Biochemist: The target is an HPr domain-containing protein: MIERSFRMTDPQGMHARPASAVVKVAKGFSSDLTLIAEDSVSLKNMMKILSQGIQPGTAFTVQASGEDESAAIQAIADVLKNEGLAEEA

The starting binder is a nanobody, numbered sequentially along its chain: QLQLVESGGGLVQAGGSLRLSCTASGSTKYMGWFRQGPGKEREFVASIRWSGGRTYYADSVKGRFTISRDNAKNTLYLQMNSLKSEDTAVYYCAAGRDDSDSEDYYHWGKGTRVTVSS

Computed backbone of the complex, before any changes:
């Protein structure tokens, strides 16, 4: 299990378009991918991610656990940066 | 096992409206609508939380679609207004339980087809 921490930089927070992009990437990996803010939710669960209501400036952690965990967490970090959604903290 | 039954799909002219329904056979914590257009991947449309009724929409449907729920009937609705040809898709009702780790663990309906003609 490995983890990396991020800060939300998108002025709209975690909204449907970037959340969808993150979910699409996450589903490409067999590892468990967890978004940790106030609660822990799967990065493969669109409706639960949206329900977290992550606002600009909010810190959150991504955990990856599984056979492809290193590739998975790097891919999540990349999509967060490429979408302008978050920066690593 | 939770069962979800959609209805309300059909053929409609662009600019028209349709109302989709989805009746759940048991309790759900969150419900939503997804759709799959021709040659496209399934995509999120809208969802609603069990408590508080907070709603979420895809950017492409915001302002045109409204999700709602009737708790007494255990039924989820999607009111679709100002329909466009790009809204043509099979619409799926989805519901999740507290311990779901991924969308692959959602309960899914069989889908209802919406065709928007010009």
């Amino acid at each position: 299990m490995i983890e990396r921490s991020f800060r939300m930089t998108d002025p709209q927070g975690m909204h449907a378009r970037p959340a969808s992009a993150v979910v699409k990437v996450a589903k490409g990996f067999s590892s468990d991918l967890t978004l940790i803010a106030e609660d822990s939710v799967s990065l493969k669960n669109m409706m639960k991610i949206l329900s977290q209501g992550i606002q600009p400036g909010t810190a959150f952690t991504v955990q990856a656990s599984g056979e492809d965990e290193s590739a998975a967490i790097q891919a999540i970090a990349d999509v967060l940066k490429n979408e302008g959604l978050a920066e690593e903290a | 096992q939770l069962q979800l039954v959609e209805s309300g799909g059909g053929l409609v002219q662009a600019g028209g409206s349709l109302r989709l329904s989805c009746t759940a056979s048991g309790s759900t914590k969150y419900m939503g609508w997804f759709r799959q257009g021709p040659g496209k991947e399934r995509e999120f449309v809208a969802s609603i939380r069990w408590s508080g009724g907070r709603t979420y929409y895809a950017d492409s449907v915001k302002g045109r679609f409204t999700i709602s729920r009737d708790n007494a009937k255990n039924t989820l609705y999607l009111q679709m207004n100002s329909l466009k040809s790009e809204d043509t898709a099979v619409y799926y009702c989805a519901a999740g339980r507290d311990d779901s780790d991924s969308e692959d663990y959602y309960h899914w309906g069989k889908g209802t087809r919406v065709t928007v003609s010009s």

All structures and binding outcomes here are computed rather than measured.

Does the binder variant Arg49→Lys, Ser100→Lys, Asp104→Ala improve binding? The original residues respectively touch target Ser51, make a backbone hydrogen bond with Lys48 and form a salt bridge with Lys27.

Structural biologist: No, predicted binding declines, and no reliable pose emerges. Losing the salt bridge may contribute.

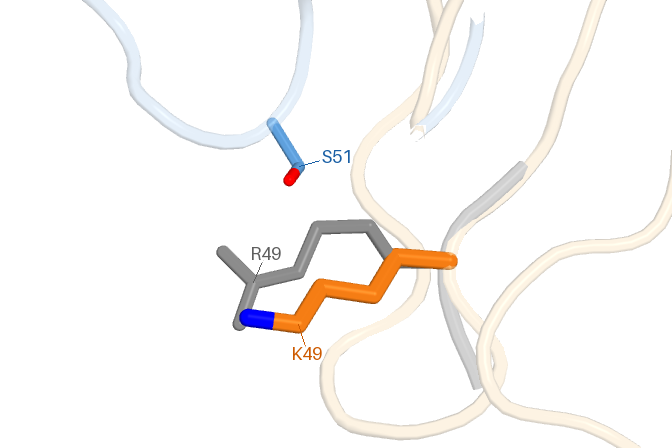
Arg49→Lys is overlaid on the earlier pose near target Ser51, with the old side chain gray, the new orange and target residues blue. Here and below, any dashes link polar atoms that lie close in one sampled model; the text goes by what most predictions agree on, which may be fewer bonds.

Biochemist: How do Tyr30→Val, Ser102→Glu and Tyr106→Asp change affinity? Both tyrosines hydrogen-bond to target Asn45 and touch Met47, while the serine meets target Lys44.

Structural biologist: They are predicted to lower it. The pose is uncertain, but removing two aromatic rings could cost packing.

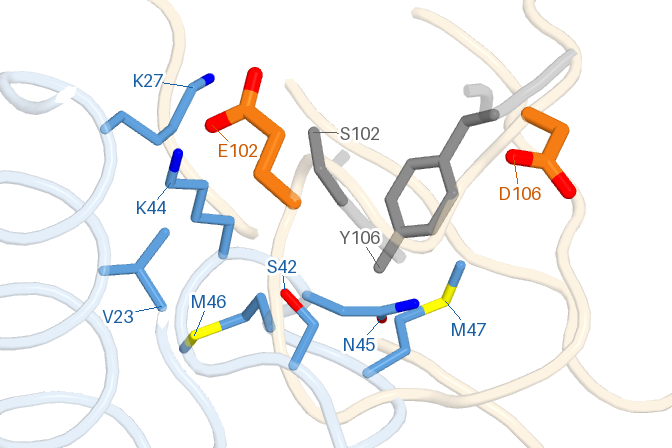
Tyr106→Asp and Ser102→Glu are overlaid on the earlier pose near target Lys44, Asn45 and Met47.

Biochemist: Tell me whether Arg49→Ser alone, beside target Ser51, affects binding.

Structural biologist: It seems to: modelled binding weakens, with no dependable pose. Serine may be too short to keep that contact.

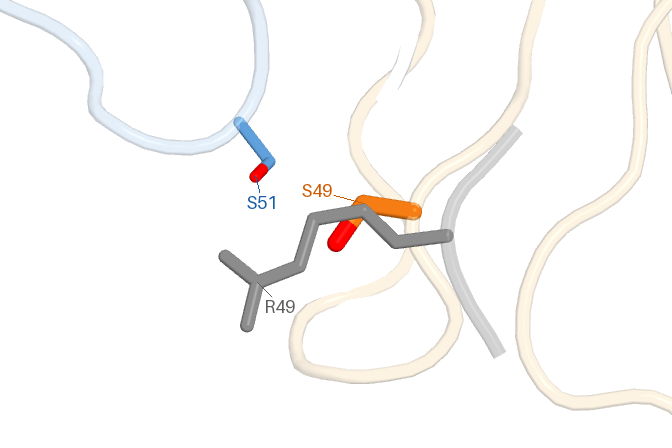
Arg49→Ser is overlaid on the earlier pose beside target Ser51.

Biochemist: How would binding shift with Ser47→Lys, Arg49→Lys and Ala94→Phe? The serine rests against target Met47, the alanine grazes it, and the arginine meets target Ser51.

Structural biologist: It is expected to weaken. The binder cannot be placed confidently; larger side chains may crowd target Met47.

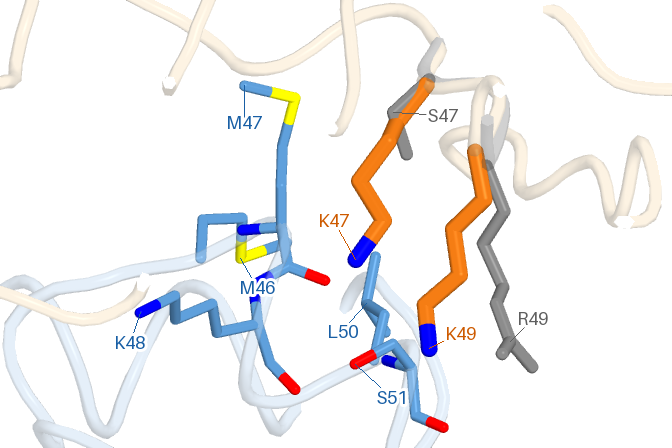
Ser47→Lys and Arg49→Lys are overlaid on the earlier pose near target Met47, Leu50 and Ser51.

Biochemist: Stronger or weaker with Arg49→Lys, Gly96→Val and Ser102→Leu? The arginine touches target Ser51, the serine target Lys44, and the glycine nothing consistently.

Structural biologist: Stronger, by prediction, so this becomes the current lead. Binder Val96 packs against target Lys48, with which binder Glu103 gains a backbone hydrogen bond. The new lysine and leucine have no steady partners. Salt bridges to target Lys24 and Lys27 disappear, as does a like-charge approach between binder Arg42 and target Lys27. The new packing may help, but the mutations share the credit.

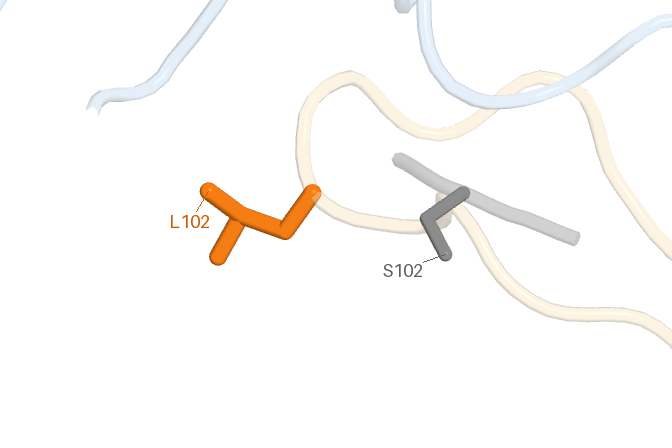
Ser102→Leu is shown with the old binder overlaid on the new pose and no target residue close enough to draw.

Biochemist: Does Tyr106→Arg improve on the current lead? The tyrosine lies against target Asn45 and Met47 and hydrogen-bonds to the Met46 backbone.

Structural biologist: No, predicted binding declines sharply, without a reliable pose. A long, positive side chain may suit this largely uncharged patch poorly.

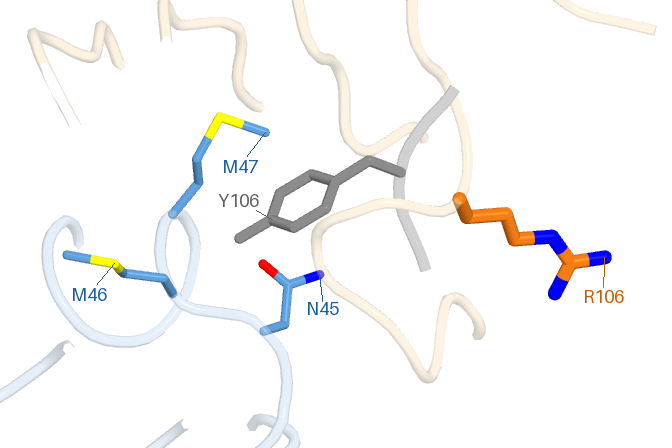
Tyr106→Arg is shown with target Asn45, Met46 and Met47.

Biochemist: What do Ala94→Gly, Asp98→Gln and Tyr105→His do to affinity? The alanine grazes target Met47, the tyrosine grazes target Asn45, and the aspartate now lacks a steady partner.

Structural biologist: They lower predicted affinity. Their contacts stay much the same and don't explain the drop.

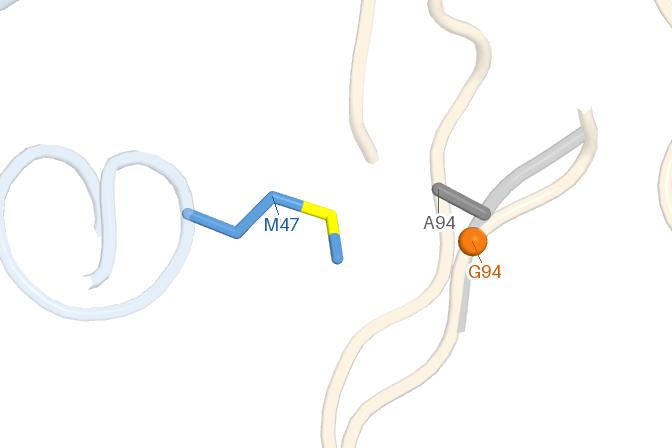
Ala94→Gly is shown with target Met47.

Biochemist: Do Ser100→Arg and Tyr106→Gly affect binding? The serine brushes target Lys48, and the tyrosine contacts target Asn45 through Met47.

Structural biologist: They seem to: computed binding weakens greatly, and the pose is unresolved. Glycine may leave a gap or loosen the loop, though arginine could also contribute.

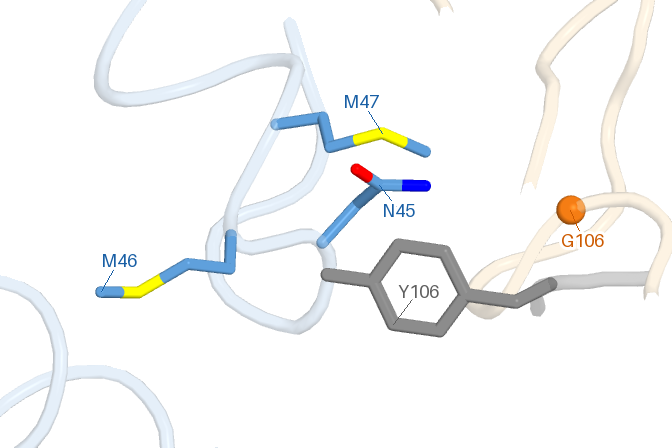
Tyr106→Gly is shown with target Asn45, Met46 and Met47.

Biochemist: How would binding shift with Tyr30→Phe and Gly32→Lys? The tyrosine touches target Met47, Lys48 and Ser51, hydrogen-bonding to the last; the glycine just reaches target Met47.

Structural biologist: It is predicted to weaken greatly, with no trustworthy pose. Phenylalanine lacks the hydrogen-bonding hydroxyl, and lysine may not fit where glycine sits.

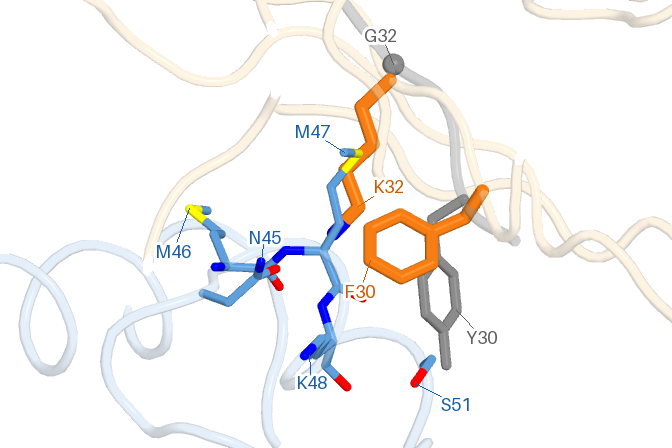
Tyr30→Phe and Gly32→Lys are overlaid on the earlier pose near target Met47, Lys48 and Ser51.

Biochemist: Stronger or weaker for Tyr56→Leu, Ala95→Val and Tyr106→Phe? The first tyrosine meets target Leu50 and Ser51, the alanine brushes target Met47, and the second tyrosine hydrogen-bonds to target Met46's backbone.

Structural biologist: Much weaker in the predictions, and no pose is convincing. Lost packing, crowding or the missing hydroxyl could each matter.

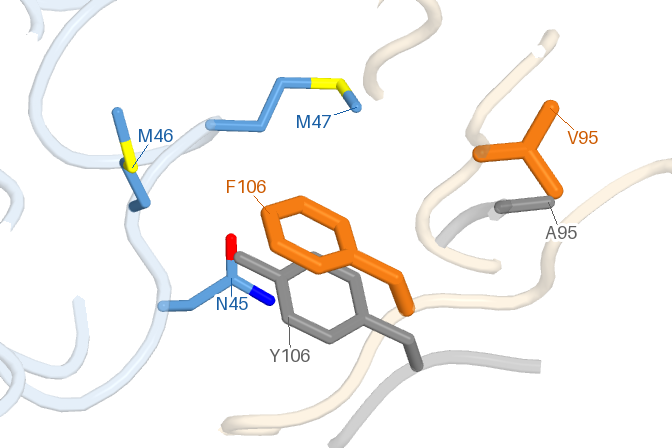
Tyr106→Phe and Ala95→Val are shown with target Asn45, Met46 and Met47.

Biochemist: Do Ala94→Ser and Tyr105→Phe improve on the current lead? The old residues lightly touch target Met47 and Asn45, respectively.

Structural biologist: No, modelled binding declines. Both light contacts persist, leaving the cause unclear.

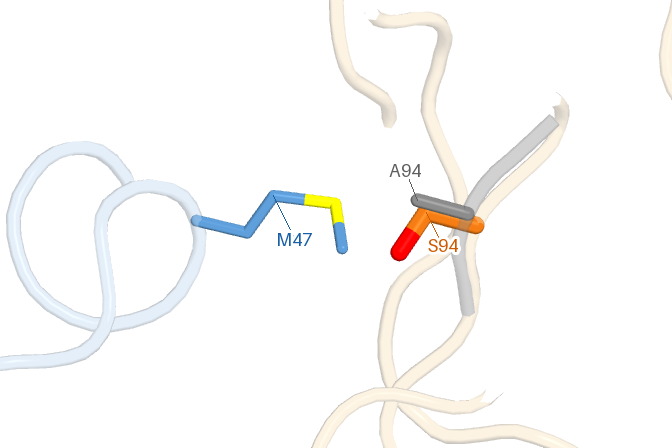
Ala94→Ser is shown with target Met47.

Biochemist: How does Tyr106→Trp change affinity, enlarging the ring against target Asn45 and Met47?

Structural biologist: It lowers predicted affinity steeply, with no settled pose. Tryptophan may be too bulky here.

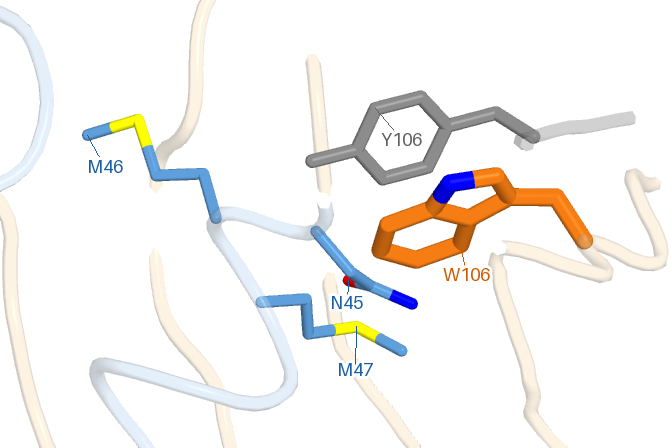
Tyr106→Trp is shown with target Asn45, Met46 and Met47.

Biochemist: Tell me whether the reversion Lys49→Arg matters. The lysine has no consistent target contact.

Structural biologist: It seems to: computed binding weakens. Arginine finds no steady partner either, so contacts don't explain the preference for lysine.

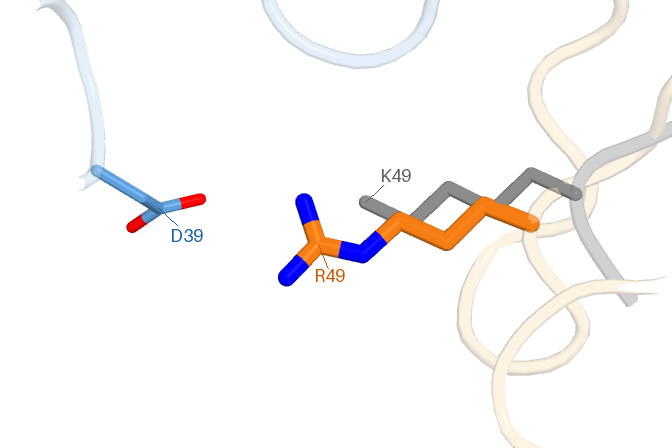
Lys49→Arg is shown with target Asp39.

Biochemist: How would binding shift with Tyr106→Asn, replacing the tyrosine that contacts target Asn45, Met46 and Met47?

Structural biologist: It is predicted to strengthen greatly, making this the current lead. The asparagine hydrogen-bonds to target Asn45. Binder Phe34 gains packing against target Met46 and Met47, and binder Asp104 a hydrogen bond to target Ser42. A compact, neutral amide may let neighbors settle closer while supplying a polar contact, a combination the other replacements lack.

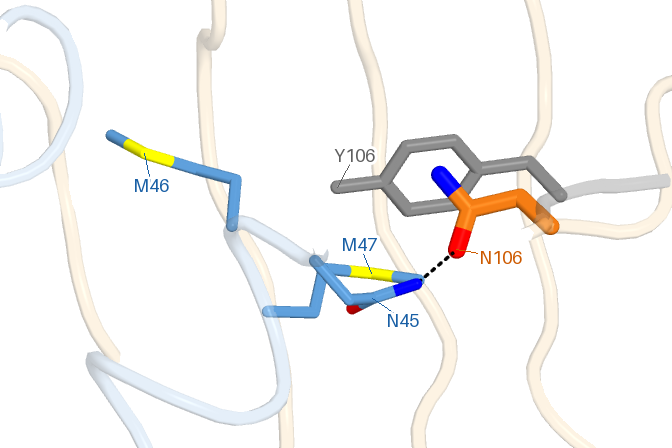
Tyr106→Asn is shown with target Asn45, Met46 and Met47.

Biochemist: Stronger or weaker with Ser47→Phe and Val96→Gln? The serine touches target Met47, the valine target Lys48.

Structural biologist: Stronger, as modelled, and both join the current lead. The phenylalanine spans target Met47, Leu50 and Ser51, while the glutamine only grazes target Asn45 and Lys48. Binder Lys49 and Trp50 now pack against target Ser51, the lysine also hydrogen-bonding to its backbone. Binder Tyr56 loses contact with that serine, and binder Asp101 loses its backbone hydrogen bond with target Lys48. Covering the hydrophobic patch plausibly helps, though neither mutation is tested alone.

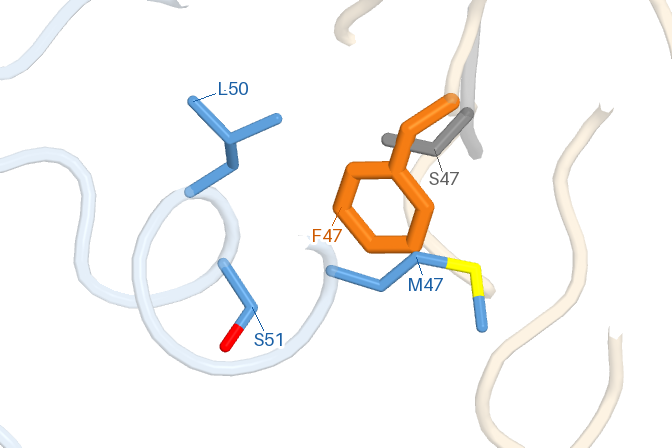
Ser47→Phe is shown with target Met47, Leu50 and Ser51.

Biochemist: Do Phe47→Ser and Lys49→Arg improve binding? Both old residues contact target Ser51, and the ring also covers target Met47 and Leu50.

Structural biologist: No, predicted binding declines. The serine reaches only target Met47. The arginine keeps the backbone hydrogen bond and forms salt bridges with target Glu38 and Asp39, which also pair with binder Arg54 and Lys29, respectively. However, binder Tyr30, Phe34 and Trp50 each lose some packing, which the charge pairs apparently cannot replace.

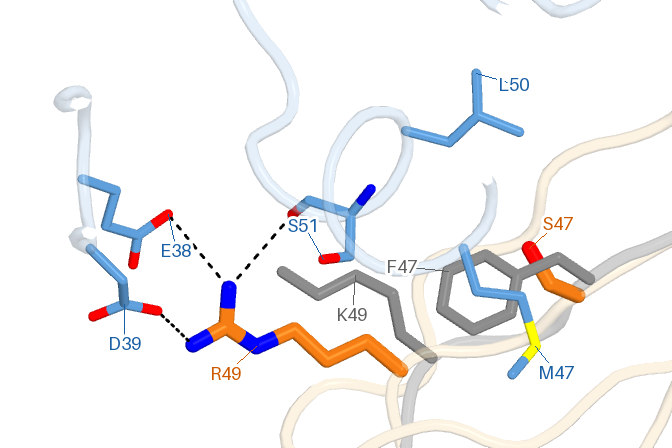
Lys49→Arg and Phe47→Ser are shown with target Glu38, Asp39, Met47, Leu50 and Ser51.

Biochemist: How does Ala94→Gly alone change affinity? The alanine skims target Met47.

Structural biologist: Predicted affinity is about unchanged, so the current lead stays. Glycine still skims that methionine. Binder Asp101 regains its bond with target Lys48 while binder Phe34 loses target Met46, perhaps an even trade.

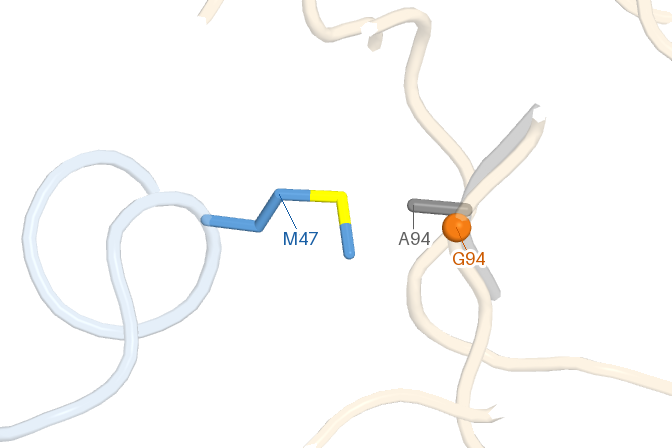
Ala94→Gly is shown beside target Met47.

Biochemist: Which design comes out best overall?

Structural biologist: The one carrying Ser47→Phe, Arg49→Lys, Gly96→Gln, Ser102→Leu and Tyr106→Asn, with a confident modelled interface and far better predicted binding than the start: QLQLVESGGGLVQAGGSLRLSCTASGSTKYMGWFRQGPGKEREFVAFIKWSGGRTYYADSVKGRFTISRDNAKNTLYLQMNSLKSEDTAVYYCAAQRDDSDLEDYNHWGKGTRVTVSS

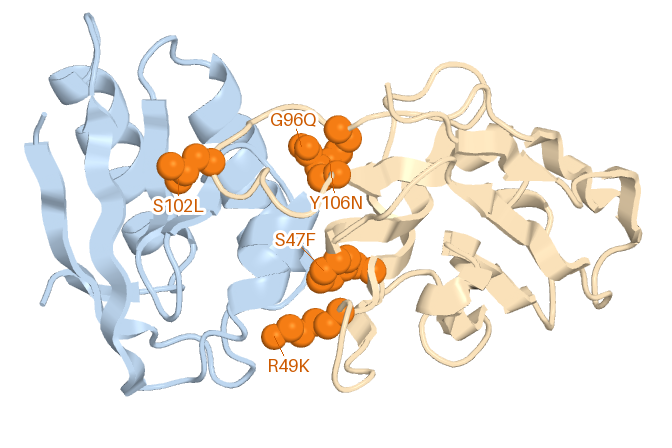
The final complex shows the target in pale blue and the binder in pale orange, with mutated side chains as orange spheres.

Biochemist: What does this target want from a binder?

Structural biologist: The predictions favor aromatic side chains at binder positions 30, 34, 44, 47, 50 and 56, covering the target's helical stretch from Met46 to Ser51. They prefer lysine to arginine at binder position 49 and, most clearly, a small neutral amide at 106, facing target Asn45.

Around that core, binder Asp59 pairs with target Arg17, binder Leu102 rests against target Ser40 and Val41, and the surrounding loop hydrogen-bonds with target Ser42, Asn45 and Lys48.

The predictions disfavor arginine or tryptophan at binder position 106. Less certainly, since those mutations come in combinations, they also disfavor lysine at binder positions 32 or 47, and trading hydrophobic packing for extra salt bridges.